# Side-chain substitutions in a minibinder directed at SETD9

The target was human SET domain-containing protein 9 (SETD9), with the sequence: MPGRLLRGLWQRWRRYKYRFVPWIALNLSHNPRTLRYVPEESKDKVISDEDVLGTLLKVFQALFLNDFNKQSEILSMLPESVKSKYQDLLAVEHQGVKLLENRHQQQSTFKPEEILYKTLGFSVAQATSSLISAGKGVFVTKGLVPKGAVVSMYPGTVYQKYEPIFFQSIGNPFIFRCLDGVLIDGNDKGISKVVYRSCNGRDRLGPLKMSDSTWLTSEIHNPLAVGQYVNNCSNDRAANVCYQEFDVPAVFPIELKQYLPNIAYSYDKQSPLRCVVLVALRDINQGEELFSNYYTIVS

The starting design was an 85-residue minibinder: KVRITIEGSGVDFKALLKTNQIIDRAVQIAESLGGSDFIEIRWSGKTLTVKITVEGLSEEDAERFAEQIRKIAEQLGVKVEVTIE

Backbone model:
Amino acid sequence: MPGRLLRGLWQRWRRYKYRFVPWIALNLSHNPRTLRYVPEESKDKVISDEDVLGTLLKVFQALFLNDFNKQSEILSMLPESVKSKYQDLLAVEHQGVKLLENRHQQQSTFKPEEILYKTLGFSVAQATSSLISAGKGVFVTKGLVPKGAVVSMYPGTVYQKYEPIFFQSIGNPFIFRCLDGVLIDGNDKGISKVVYRSCNGRDRLGPLKMSDSTWLTSEIHNPLAVGQYVNNCSNDRAANVCYQEFDVPAVFPIELKQYLPNIAYSYDKQSPLRCVVLVALRDINQGEELFSNYYTIVS
Amino acid sequence: KVRITIEGSGVDFKALLKTNQIIDRAVQIAESLGGSDFIEIRWSGKTLTVKITVEGLSEEDAERFAEQIRKIAEQLGVKVEVTIE
Repeated sequence: MPGRLLRGLWQRWRRYKYRFVPWIALNLSHNPRTLRYVPEESKDKVISDEDVLGTLLKVFQALFLNDFNKQSEILSMLPESVKSKYQDLLAVEHQGVKLLENRHQQQSTFKPEEILYKTLGFSVAQATSSLISAGKGVFVTKGLVPKGAVVSMYPGTVYQKYEPIFFQSIGNPFIFRCLDGVLIDGNDKGISKVVYRSCNGRDRLGPLKMSDSTWLTSEIHNPLAVGQYVNNCSNDRAANVCYQEFDVPAVFPIELKQYLPNIAYSYDKQSPLRCVVLVALRDINQGEELFSNYYTIVS
Repeated sequence: KVRITIEGSGVDFKALLKTNQIIDRAVQIAESLGGSDFIEIRWSGKTLTVKITVEGLSEEDAERFAEQIRKIAEQLGVKVEVTIE
């Protein structure tokens, strides 16, 4: 009895101490291993970068077209090469505006989670976790997630190695450490929220947003951007997703950047924007909660 | 517009925790008042600068916010510059 109780308290202390140490000190560590606990025989990439990119473009394109009435103003500010991709839809939009003026009716848009379902064949959302005392979790709400599918994205501000992540790191359990020491702060509250919004405002080009800030709100426009609430696996719950790092290529369509739930902390243009996706390790049925094999180590 | 500036040179961990409390409290109060808040955190050598800007407050709310922050900073012993524009 005493030994089991002491072991439980010690493991609880190990989890909580990760919340009190500034990440800048940890990020200066020369440890070549990731903070993620992944068996060494496991691959860091389950699917190709091309498959990740293709999936994100497919989803973001569908989200963009679903809200096209609101996007046409943004398109007017963009180069002709971008606008030409939407010329037929812009012509239909012009005719639709005339009809709306005459009838005060319009076709309602689908909710983002419905677009996700129509695009990928499944939907995810946050809800109360099946783990007691874990708070929120992420669930497959509709459809079947096939093995190898991109299921979610880890939102947040992206810090390069040695960038000053100090106040954001104090008591913050939502810091994801990439293999190379890049950090993503997925906390949607407090100073982390304000930092993300400040970076988003810094990079905005008029009405065109260079990242998605709605993951900080109750109305999420990118339904994949819930990955910070995916709980770690446990003795009772085996992992069914893994994290996979992805650098956004320079050719990423500018009009779709508004759905990327990540933004660089500094104005450094030498590094591509890092994103992290969650990839299904097996088929995941409707109603199942997502669990990852990631551990955040704070020292 | 309210601007909060905190500067410190050679700050230790205890001073950083006190600065963090001011930041947390400022963000909390600004959002409860419906303000739009922005933050810049800069290291220049050994000097730390934190600038918090809050927009969209009424003149009365801005004055109350500024007074609350000055009081919290005094209680914590942190030097803070608070201006209303």

The site on SETD9 comprised a largely hydrophobic patch formed by P164, F166, F167 and I170, and a helical stretch bearing I191, V194, V195, R197 and S198, with G190 and Y265 in nearby loops. The binder faced it mainly with its first helix and second strand. All structures and binding outcomes described here were predicted by computation rather than measured. In each round, substitutions were made in the best design so far, termed the template, and judged against it.

## Round 1: D37→W

Binder D37, in the second strand, rested against target V194 and formed a salt bridge with target R197. Against the template, D37→W was predicted to leave a far poorer binder. No reliable bound arrangement emerged. Tryptophan removed the negative charge and added a bulky ring, either of which may have been responsible.

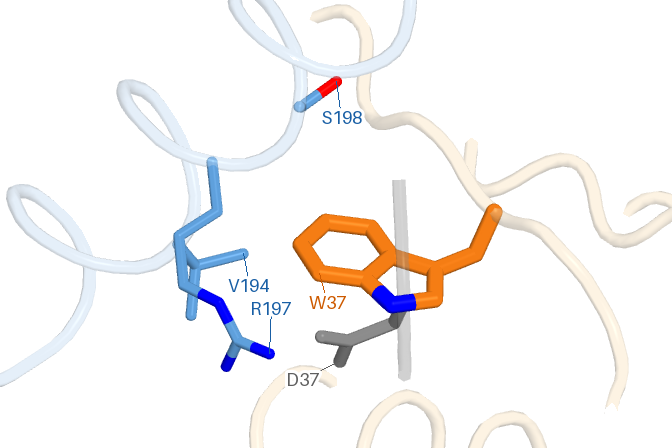
D37→W near target V194, R197 and S198, with the old side chain in gray, the new one in orange and target residues in blue. Dashes in these pictures mark polar contacts in a single prediction; the text counts only contacts that most of the models share.

## Round 2: N20→T

In the binder's first helix, N20 touched target F167 and I170. N20→T presumably made the binder much inferior to the template, and its position on the target became uncertain. Threonine branches at the β-carbon, and bulk so close to the backbone may have fitted badly here.

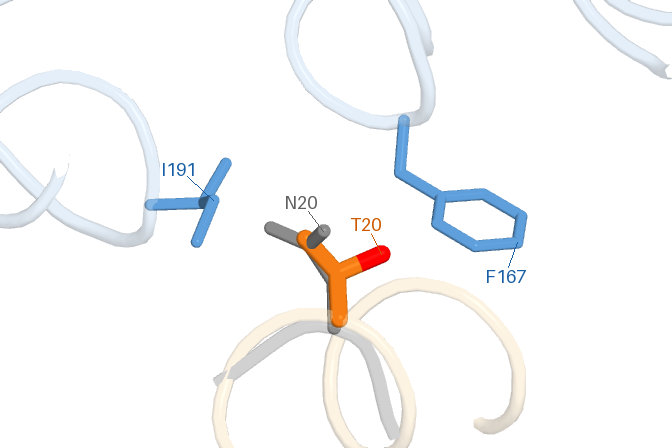
N20→T near target F167 and I191, with the old binder superimposed on the new pose.

## Round 3: N20→S

The same asparagine, beside target F167 and I170, was next replaced by serine. The computed effect on binding was favorable, and N20→S entered the template. Serine kept the contact with F167 but not I170. A small, unbranched residue perhaps let the helix settle more comfortably against the aromatic ring.

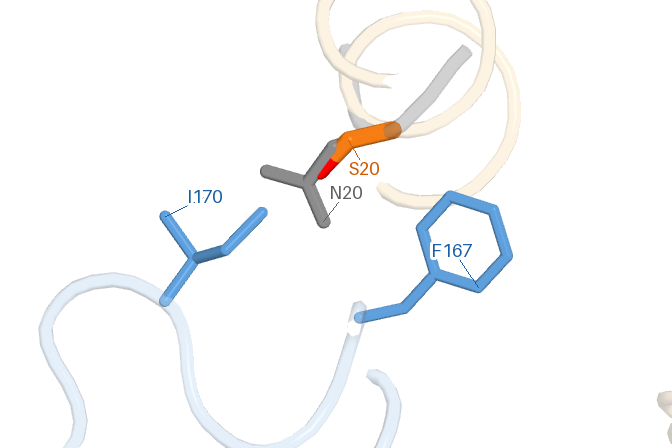
N20→S with target F167 and I170.

## Round 4: T19→M

Binder T19, next along the helix, also leaned on target F167. T19→M tended to worsen predicted binding and was not kept. Methionine still reached F167, but binder S20 lost that contact, and binder F13 and L16 parted from target F166. Binder D12 gained a salt bridge to target R12, while binder F13 met target R12 and Y16. These exchanges suggested that, in this template, the helix had shifted away from the aromatic patch.

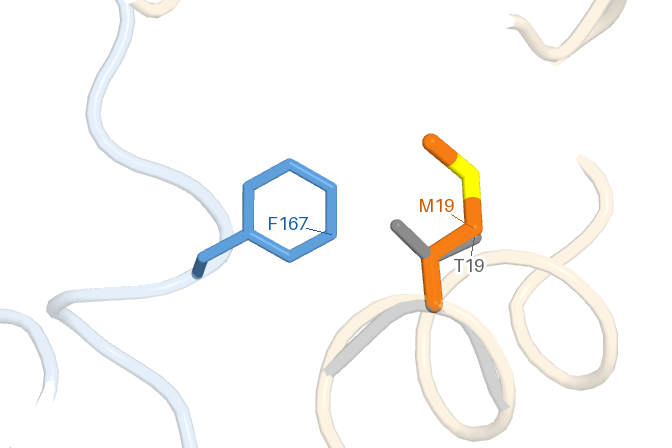
T19→M beside target F167, with the old binder overlaid on the new pose.

## Round 5: I39→L

From the second strand, binder I39 nestled among target I191, V194 and V195, and its backbone was hydrogen-bonded to target S198. With I39→L applied, contact with the target was expected to weaken sharply. No convincing complex was obtained. Since leucine matches isoleucine in size and is similarly hydrophobic, side-chain shape probably mattered, as might isoleucine's greater preference for strands.

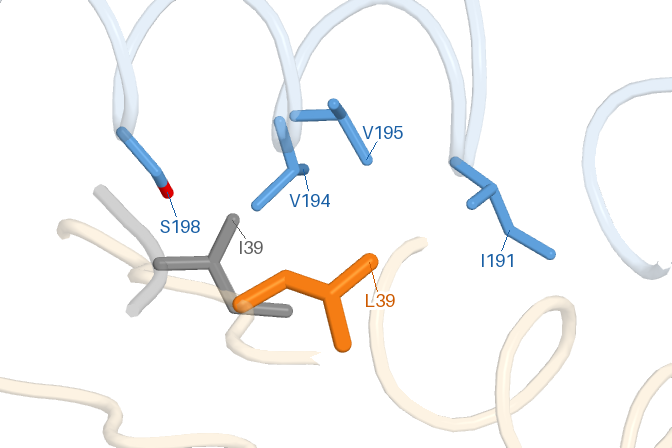
I39→L among target I191, V194, V195 and S198.

## Round 6: T19→I

Binder T19, still lying against target F167, was changed to isoleucine. The predicted outcome was a gain in binding, and T19→I joined S20 in the template. The contact partner remained F167. Isoleucine retains threonine's branching but replaces its hydroxyl with hydrocarbon, which plausibly suited the phenyl ring better.

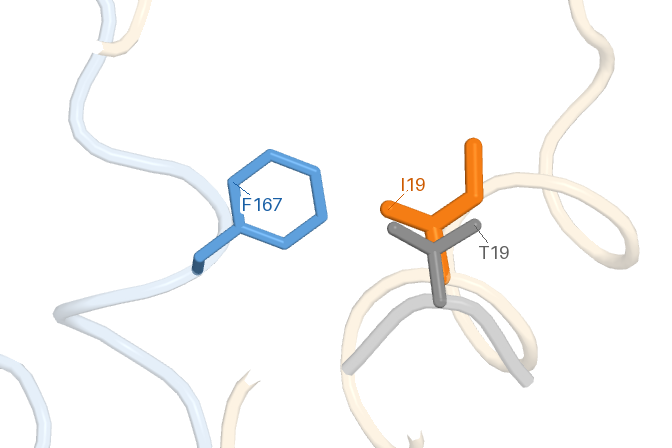
T19→I beside target F167.

## Round 7: V27→H/E31→Y

Further along the binder helix, V27 touched target G190 and V194, and E31 had begun with a salt bridge to target R197. V27→H/E31→Y was predicted to give a much poorer binder than the template, with no dependable placement on the target. A polar ring at a hydrophobic contact and the loss of an acid were both possible causes, which this round could not separate.

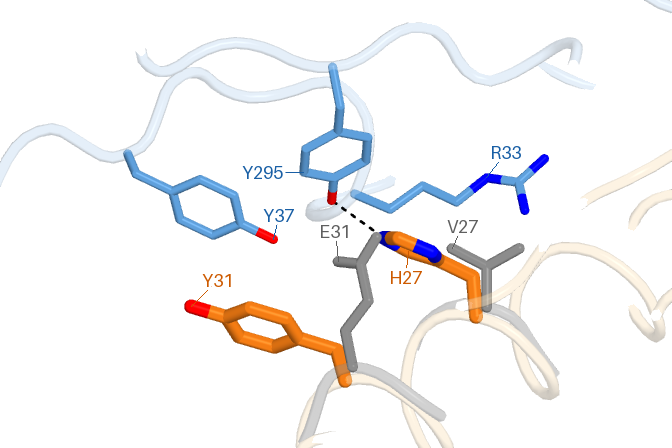
V27→H/E31→Y with target R33, Y37 and Y295, the old binder superimposed on the new pose.

## Round 8: I41→L

Binder I41, in the second strand, contacted target F167 and made a backbone hydrogen bond to target Y265. In modelled binding, I41→L made the design far inferior to the template, and the complex was left poorly defined. Leucine offers the same backbone groups, so the loss more likely arose from altered packing or strand geometry.

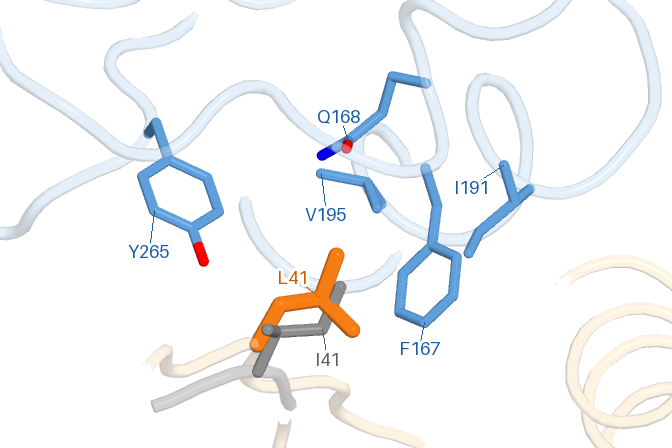
I41→L with target F167, Q168, I191, V195 and Y265.

## Round 9: V27→F/I39→F

Binder V27 and I39 shared target V194, with the former also touching G190 and the latter I191 and V195. The predicted effect of V27→F/I39→F was severely detrimental, and no trustworthy binding mode remained. Two aromatic rings may have overcrowded this surface, although neither could be blamed individually.

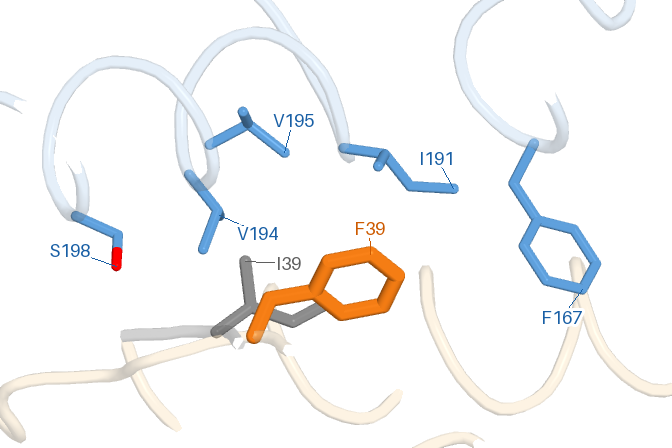
I39→F with target F167, I191, V194, V195 and S198.

## Round 10: S20→T

The template's S20 sat against target F167. S20→T worsened computed binding greatly, leaving the binder without a credible position. Threonine had now fared badly in place of both asparagine and serine. Because the larger asparagine was tolerated, β-branching seemed a likelier cause than size alone.

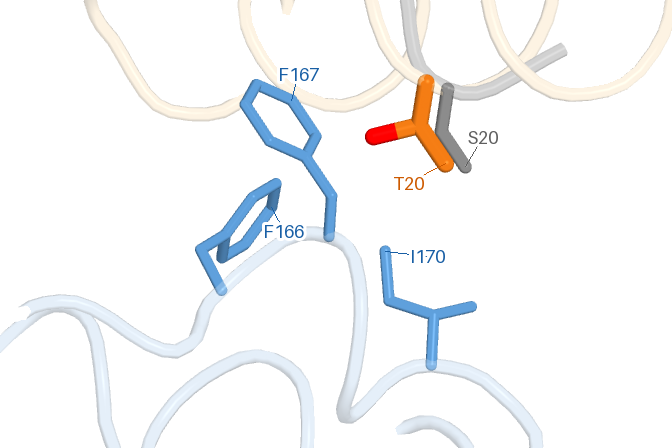
S20→T near target F166, F167 and I170.

## Round 11: V27→I/S36→E

Binder V27 lay over target G190 and V194, whereas S36, in the binder's second strand, had no consistent partner. With V27→I/S36→E, binding was expected to strengthen, and both substitutions were carried forward. I27 kept valine's contacts and also reached target I191, while E36 only grazed target R197. Fuller hydrophobic packing and charge attraction could each have contributed, but neither substitution was tested alone.

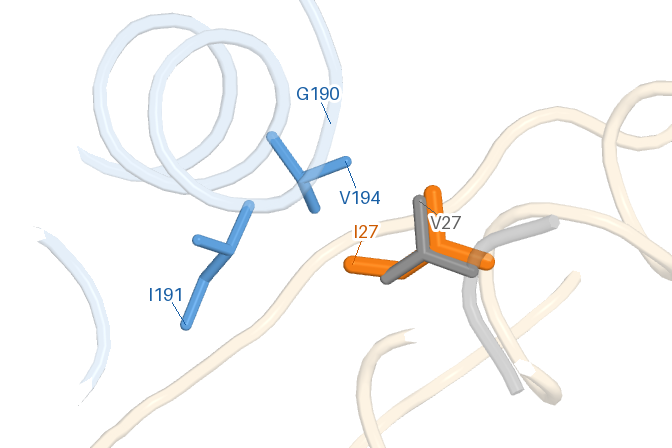
V27→I with target G190, I191 and V194.

## Round 12: E31→Y/E36→S

In the new template, binder E31 only brushed target K193, V194 and R197, and binder E36 was just within reach of R197. The modelled outcome of E31→Y/E36→S was a large loss of binding. Neither new residue engaged the target steadily. Binder I27 left target G190, and binder D37 lost its backbone hydrogen bond to R197. Binder F13 exchanged target W13 for P22 and L26, the latter also meeting binder L17. Removing two acids near a basic surface may have cost attraction despite their scant direct contact.

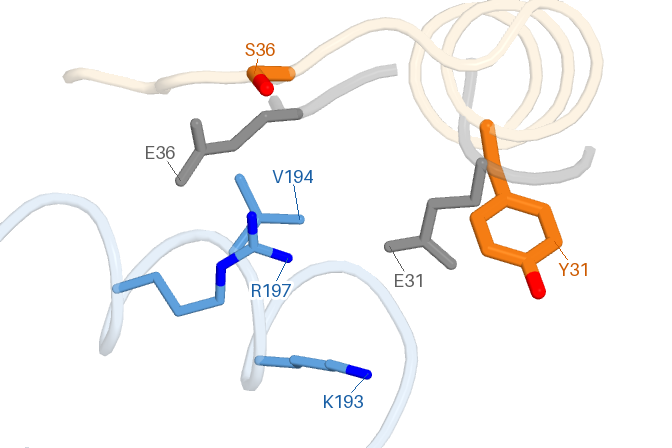
E31→Y/E36→S near target K193, V194 and R197.

## Round 13: I19→M

Binder I19 rested on target F167. I19→M was predicted to leave binding essentially unchanged, so the template kept isoleucine. Methionine maintained the F167 contact. Binder F13 and L17 gained target L26, and binder E31 formed a salt bridge with target R197, while F13 lost target W13 and binder D37 lost its backbone bond to R197. These changes may have balanced out. Given the loss in round 4, methionine's effect apparently depended on the rest of the binder.

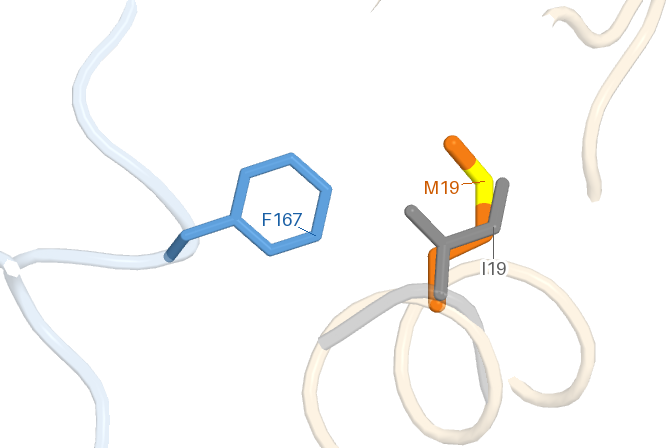
I19→M beside target F167.

## Round 14: E31→F

Binder E31, in marginal contact with target K193, V194 and R197, was here replaced on its own. E31→F presumably made the binder inferior to the template and was not retained. The ring found no lasting partner. Binder F13 moved from target W13 to P22 and binder E36 settled against R197, but binder L16 and F38 lost target F167 and S198, respectively. An acid probably suited this basic neighborhood better than an aromatic group.

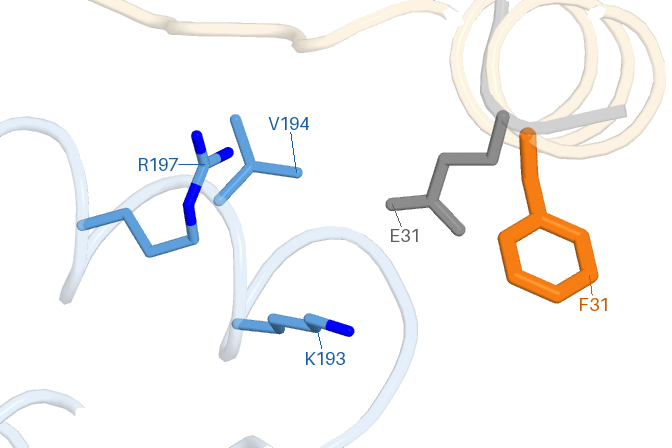
E31→F near target K193, V194 and R197.

## The final design: T19→I/N20→S/V27→I/S36→E

The best design overall came from round 11: KVRITIEGSGVDFKALLKISQIIDRAIQIAESLGGEDFIEIRWSGKTLTVKITVEGLSEEDAERFAEQIRKIAEQLGVKVEVTIE

It was predicted to bind far better than the starting design, and its interface was modelled with confidence.

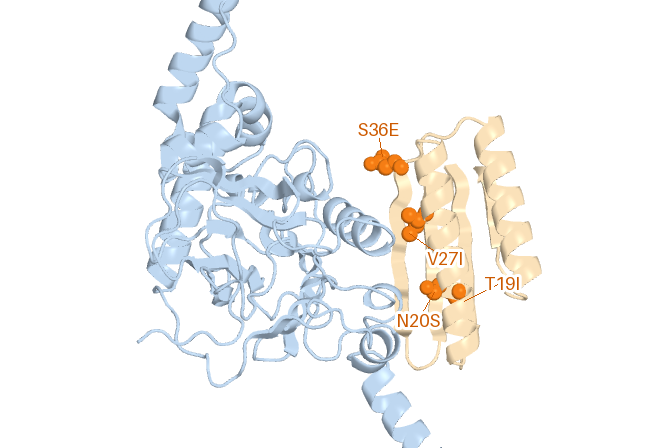
The whole final complex, with the target in pale blue, the binder in pale orange and side chains that differ from the start as orange spheres.

## What the predictions favored

The predictions favored a closely fitted, mostly hydrophobic surface around target F167, supplied by binder L16, I19, S20, I23, I41 and L48. At its margins, binder F13 met target W13 and F166, and binder W43 met target P164. Position 19 did best with isoleucine, although methionine matched it in the final template, and position 20 preferred the small, unbranched serine. Binder I23, I27 and I39 covered target I191, with the latter two also on V194, while the backbones of I39 and I41 bonded to target S198 and Y265. Near target R197, the favored binder residues were acidic: D37 for its salt bridge, E31 at the periphery and E36, whose benefit was seen only together with I27.

The predictions argued against threonine at binder position 20, leucine at 39 or 41, and aromatic replacements for the acids at 31 and 37. Rings at 27 and 39 were also disfavored, though they were tried only in paired substitutions.